Interviewer: A tyrosine on a loop stands out at this site on the protein-tyrosine-phosphatase from Swingsia samuiensis.

The target is: MSSFLFVCTGNICRSPLAELAMRKEAEERQLELDIDSAAIGRWHLGYPPDPRARKVAAKHGIDASHLRARLVKREDFDRFDYILAMDNTHLVHLQEMQPSGSKAKVSLMLDHIPNWEGKEVEDPYYGPDSGFDVTWEQVSEACKNLANKTLGPVPSRK

The starting minibinder, 86 residues long, is: QYVSEDYLNALSISEQMIILMFEMHELVMKAIKNFDLSGKPEEVKKMEKYSDEALQILRENGMPEKVVESVKRQFERQIRYFASLQ

How do they meet?

Designer: Binder helices 2 and 4 reach that tyrosine, Tyr126, along with the target's acidic Glu120 and Glu122 and its helical stretch from Asn88 to Glu96. Every structure and binding outcome here is computed, with nothing measured.

Interviewer: Each change is made to the best binder so far, the parent. Gln78, on helix 4, rests against target Tyr126. Can I order Gln78→Ala without losing binding?

Designer: Yes, predicted binding improves greatly, and this becomes the parent. Ala78 only grazes Tyr126, while binder Phe82 now meets the ring. That aromatic contact may help in this setting, but the contacts hardly explain so large a gain.

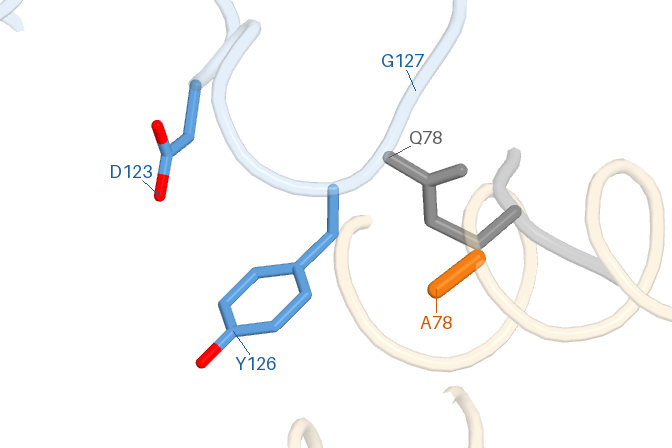
Gln78→Ala near target Asp123, Tyr126 and Gly127, with the old side chain gray, the new one orange and target residues blue. Here and below, any dashes link polar atoms that lie close in one sampled model; the text counts only contacts that most of the models share.

Interviewer: Val67, on helix 4, sits against target Thr89 and Val92. How does Val67→Leu compare with the parent?

Designer: It falls far short in predicted affinity, so valine stays. Leucine touches the same residues, but binder Ile18, Pro64 and Gln74 lose contacts with target Glu96, Val92 and Asp87, respectively. The longer side chain probably props the surfaces apart.

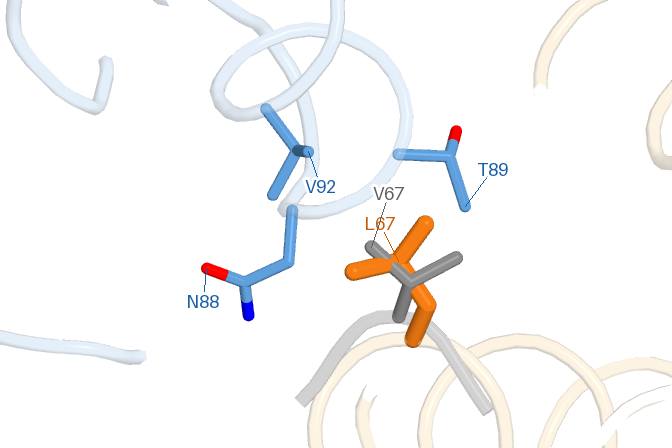
Val67→Leu beside target Asn88, Thr89 and Val92.

Interviewer: Ser70, on the same helix, hydrogen-bonds to target Glu120. Does Ser70→Thr bind less or more avidly?

Designer: About equally, by prediction, so serine remains. Threonine keeps the bond and also nestles against target Asp87, Thr89 and Glu120. The shared hydroxyl seems to be what counts.

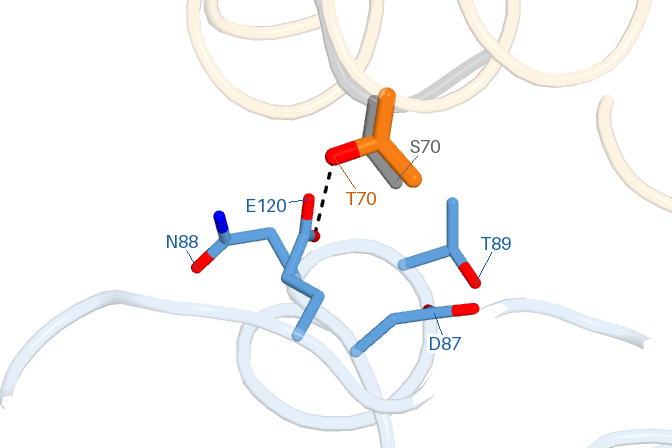
Ser70→Thr among target Asp87, Asn88, Thr89 and Glu120.

Interviewer: Met29, on helix 2, leans on target Tyr126. Is Met29→Glu safe to order?

Designer: Yes, binding is expected to improve, and the parent now carries Ala78 and Glu29. Glutamate hydrogen-bonds to Tyr126, and the binder shifts. Its Ser12 gains a bond to target Glu96, and its Ser14 one to His93. Losses include binder Tyr7's contact with target Leu71 and binder Glu15's salt bridge to target Arg74. The benefit may come from the new tyrosine bond, the reseating, or both.

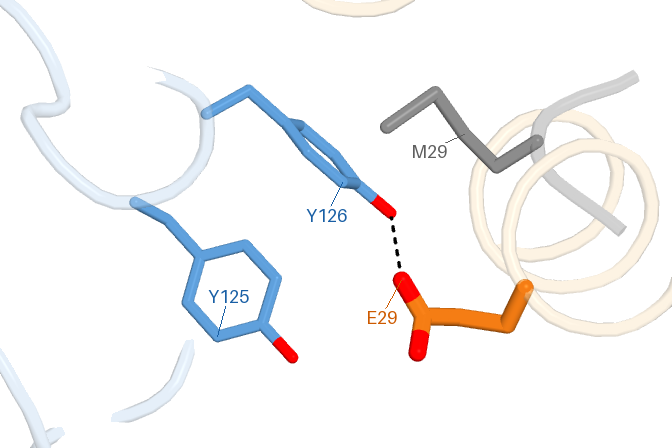
Met29→Glu near target Tyr125 and Tyr126, with the old binder laid onto the new pose.

Interviewer: Ala78 now lies against target Tyr126. How does the reversal, Ala78→Gln, compare?

Designer: It matches the parent closely in predicted affinity, and alanine stays. Glutamine also touches Tyr126. Binder Gln74 trades target Asp87 for Asp123, and binder Ser70 bonds to Asn88, while binder His25 and Val28 lose packing against Tyr125 and Tyr126. Alanine's earlier advantage apparently depends on its surroundings.

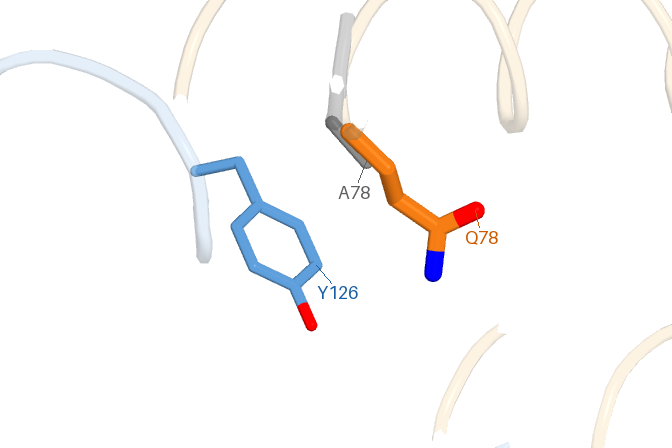
Ala78→Gln beside target Tyr126.

Interviewer: Met17, on helix 2, covers target Thr89 and Val92. Is Met17→Tyr less or more avid?

Designer: Far less avid in the prediction, so methionine is kept. Tyrosine touches Thr89 and hydrogen-bonds to the target backbone at Thr89 and His93, but neither it nor binder Met63 holds Val92. A rigid ring probably fits this patch worse than a flexible, nonpolar chain.

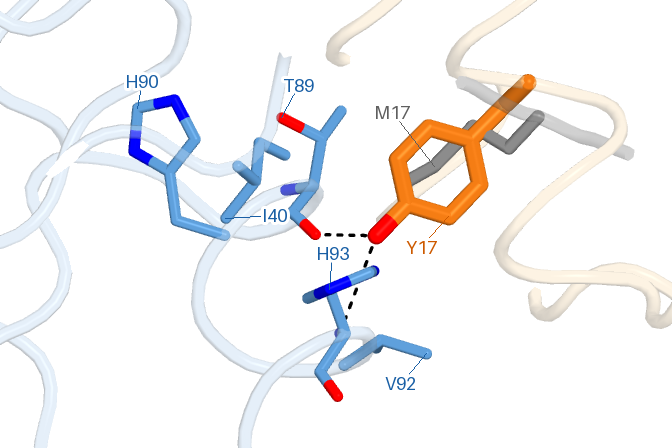
Met17→Tyr near target Ile40, Thr89, His90, Val92 and His93.

Interviewer: Leu27, on helix 2, has no lasting contact with the target. Can I order Leu27→Met?

Designer: Yes, predicted binding holds steady, and the parent stands. Methionine makes no consistent contact either.

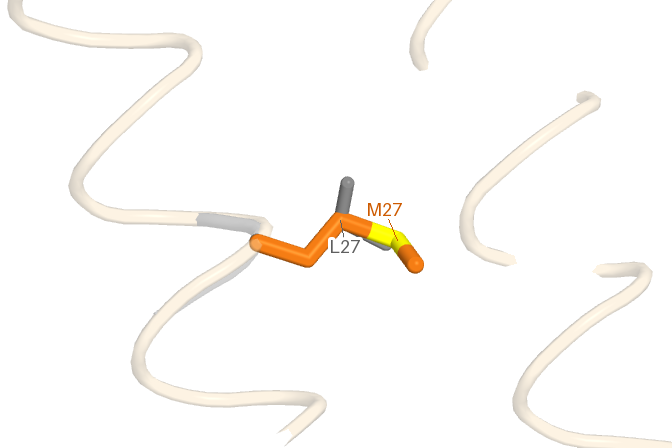
Leu27→Met, with no target residue close enough to draw.

Interviewer: Tyr2, in a binder loop, is also off the interface. How does Tyr2→Phe compare?

Designer: Its computed affinity is about the parent's, so tyrosine stays. Phenylalanine remains clear of the target, which presumably has no use for the lost hydroxyl.

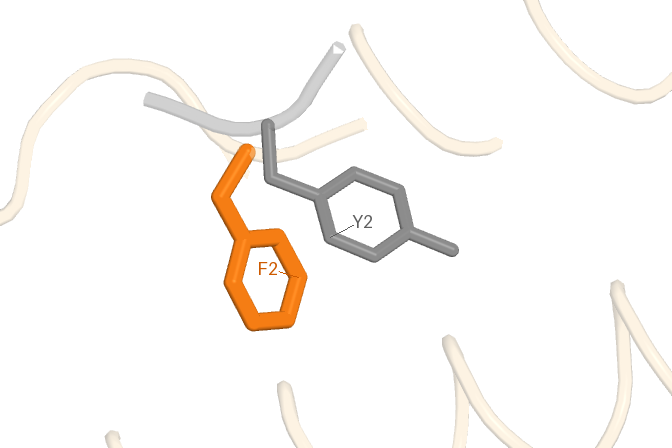
Tyr2→Phe, with no target residue near enough to show.

Interviewer: Tyr50, on helix 3, has no regular target partner. Is Tyr50→Phe less or more avid?

Designer: About equally avid in the model, and it isn't adopted. Phenylalanine finds no partner either.

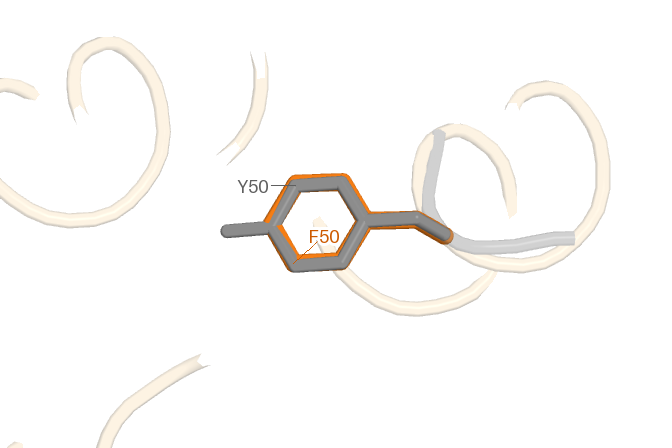
Tyr50→Phe, with no target residue within drawing range.

Interviewer: Ile13, on helix 2, just brushes target Glu96. Would ordering Ile13→Leu cost binding?

Designer: No, binding is expected to hold, and isoleucine stays. Leucine's contact is just as faint, so branching probably matters little here.

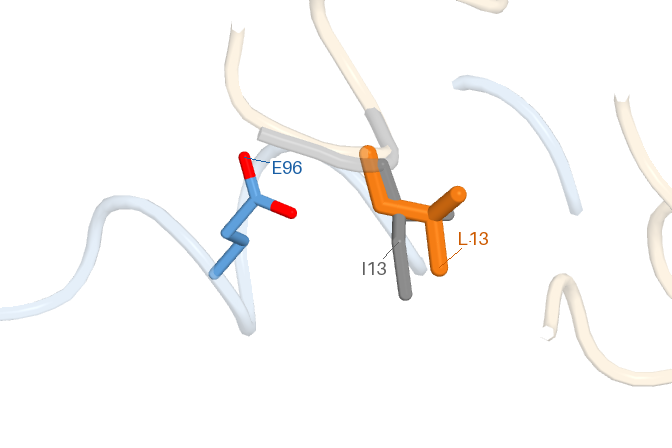
Ile13→Leu near target Glu96.

Interviewer: Phe22, on helix 2, rests on target Trp43 in this parent. How does Phe22→Glu measure up?

Designer: It comes close to the parent in predicted affinity, and we keep phenylalanine. Glutamate still lies against Trp43, perhaps through its methylene groups, so an aromatic partner seems optional.

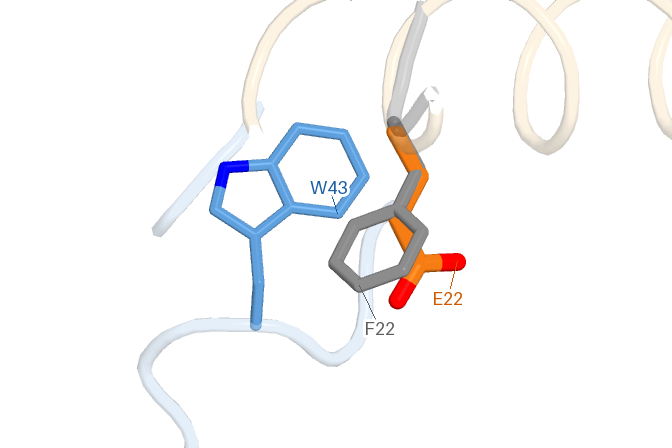
Phe22→Glu beside target Trp43.

Interviewer: Glu15, on helix 2, scarcely reaches target Glu96. Does Glu15→Asp bind less or more avidly?

Designer: About equally, as modelled, leaving the parent unchanged. Aspartate puts its negative charge near Glu96, but water may screen the repulsion.

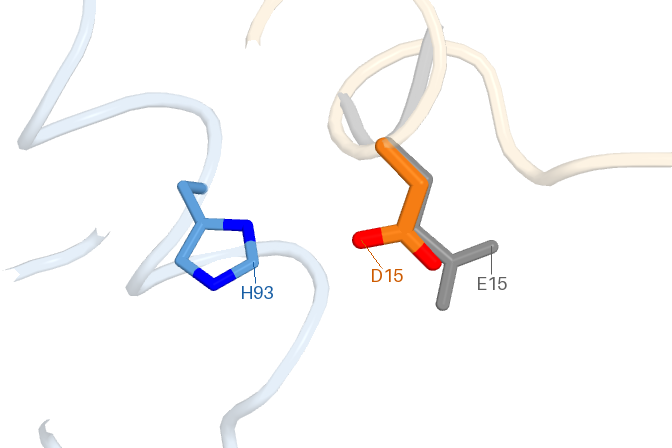
Glu15→Asp near target His93.

Interviewer: Ile18, on helix 2, fits against target Ile40 and His93. Can I order Ile18→Leu?

Designer: Yes, predicted binding stays level, though isoleucine is retained. Leucine keeps both contacts, suggesting that either nonpolar shape serves.

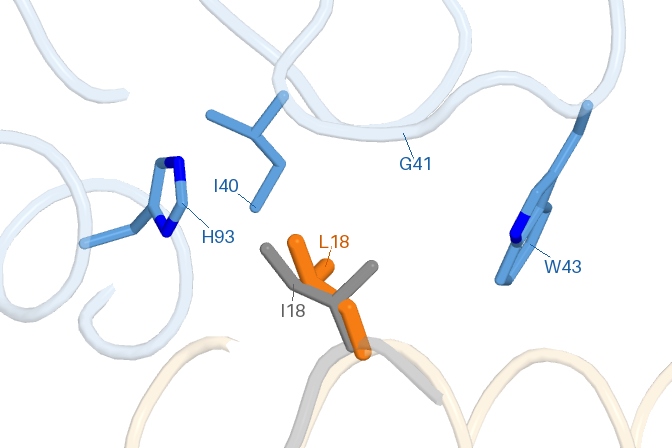
Ile18→Leu among target Ile40, Gly41, Trp43 and His93.

Interviewer: Gln74, on helix 4, hydrogen-bonds to target Asp87. How does Gln74→Arg compare?

Designer: It roughly matches the parent's computed affinity, so glutamine stays. Arginine touches target Thr9 and forms a salt bridge with Asp123, but approaches the target's positive Arg14. Contacts are gained at target Asn88, Glu96 and Glu122, while binder His25 and Val28 lose their hold on the Tyr125 and Tyr126 pair. These effects may cancel.

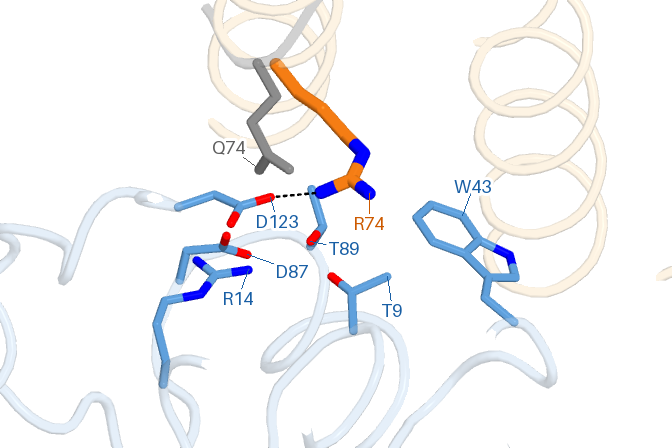
Gln74→Arg among target Thr9, Arg14, Trp43, Asp87, Thr89 and Asp123.

Interviewer: Arg73, on helix 4, forms a salt bridge with target Glu120. Is Arg73→Gln less or more avid?

Designer: About as avid, by prediction, and arginine remains. Glutamine hardly reaches Glu120, so the bridge seems dispensable, perhaps because water competes for both charges.

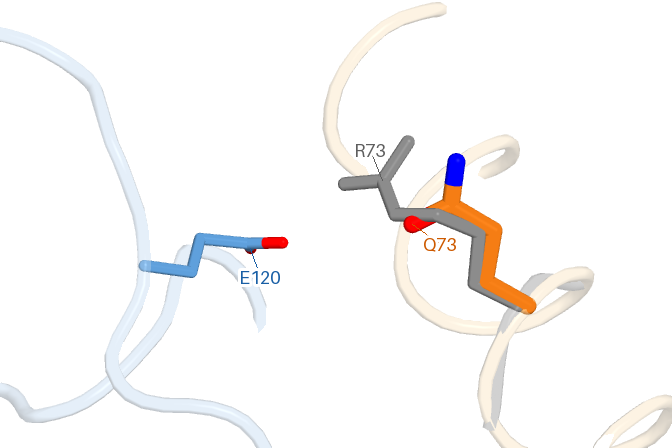
Arg73→Gln near target Glu120.

Interviewer: Back at Ser70, with its hydrogen bond to target Glu120, can I order Ser70→Asp without losing binding?

Designer: No, predicted binding drops sharply, and serine stays. The variant has no reliable modelled placement, so its contacts are unknown. Aspartate probably fails because, unlike serine or threonine, it cannot donate that bond and brings negative charge near target Glu120 and Asp87.

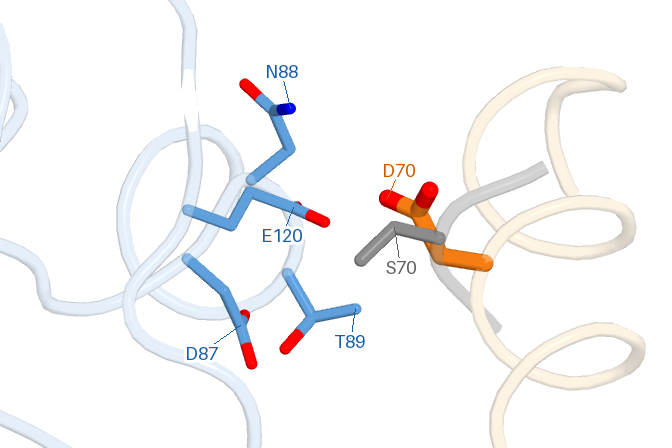
Ser70→Asp near target Asp87, Asn88, Thr89 and Glu120, with the variant laid onto the parent's pose.

Interviewer: Which design comes out best?

Designer: The one carrying Gln78→Ala and Met29→Glu. It has a confidently modelled interface and is predicted to bind far better than the start.

Its sequence is: QYVSEDYLNALSISEQMIILMFEMHELVEKAIKNFDLSGKPEEVKKMEKYSDEALQILRENGMPEKVVESVKRQFERAIRYFASLQ

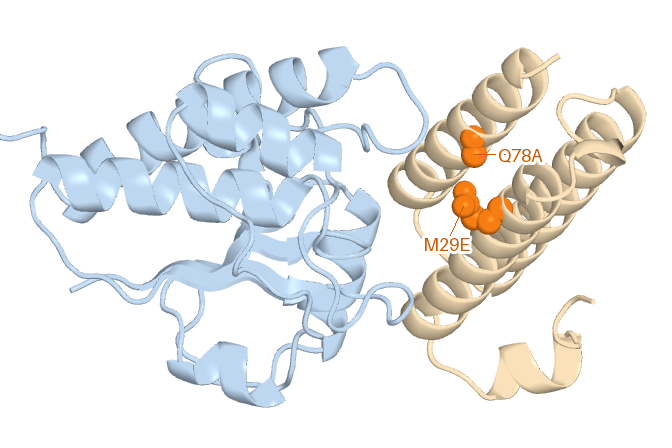
The whole final complex, with the target pale blue, the binder pale orange and side chains that differ from the start as orange spheres.

Interviewer: What does this target want from a binder?

Designer: The predictions favor surrounding target Tyr126 with hydrogen-bonding partners at binder positions 25 and 29, and packing from Val28, Ala78 and Tyr81, although glutamine also serves at 78 once Glu29 is present. Target Thr89 and Val92 favor closely fitting nonpolar side chains, methionine at 17 and valine at 67. Target Glu120 favors a small hydroxyl donor at 70.

Binder Ser12 and Ser14 bond to target Glu96, Met21 meets Trp43, and Arg77 pairs with Glu122, though no variant tests these residues. Binder positions 18, 22, 73 and 74 tolerate the changes tried. The predictions argue against tyrosine at 17, leucine at 67 and a negative charge at 70.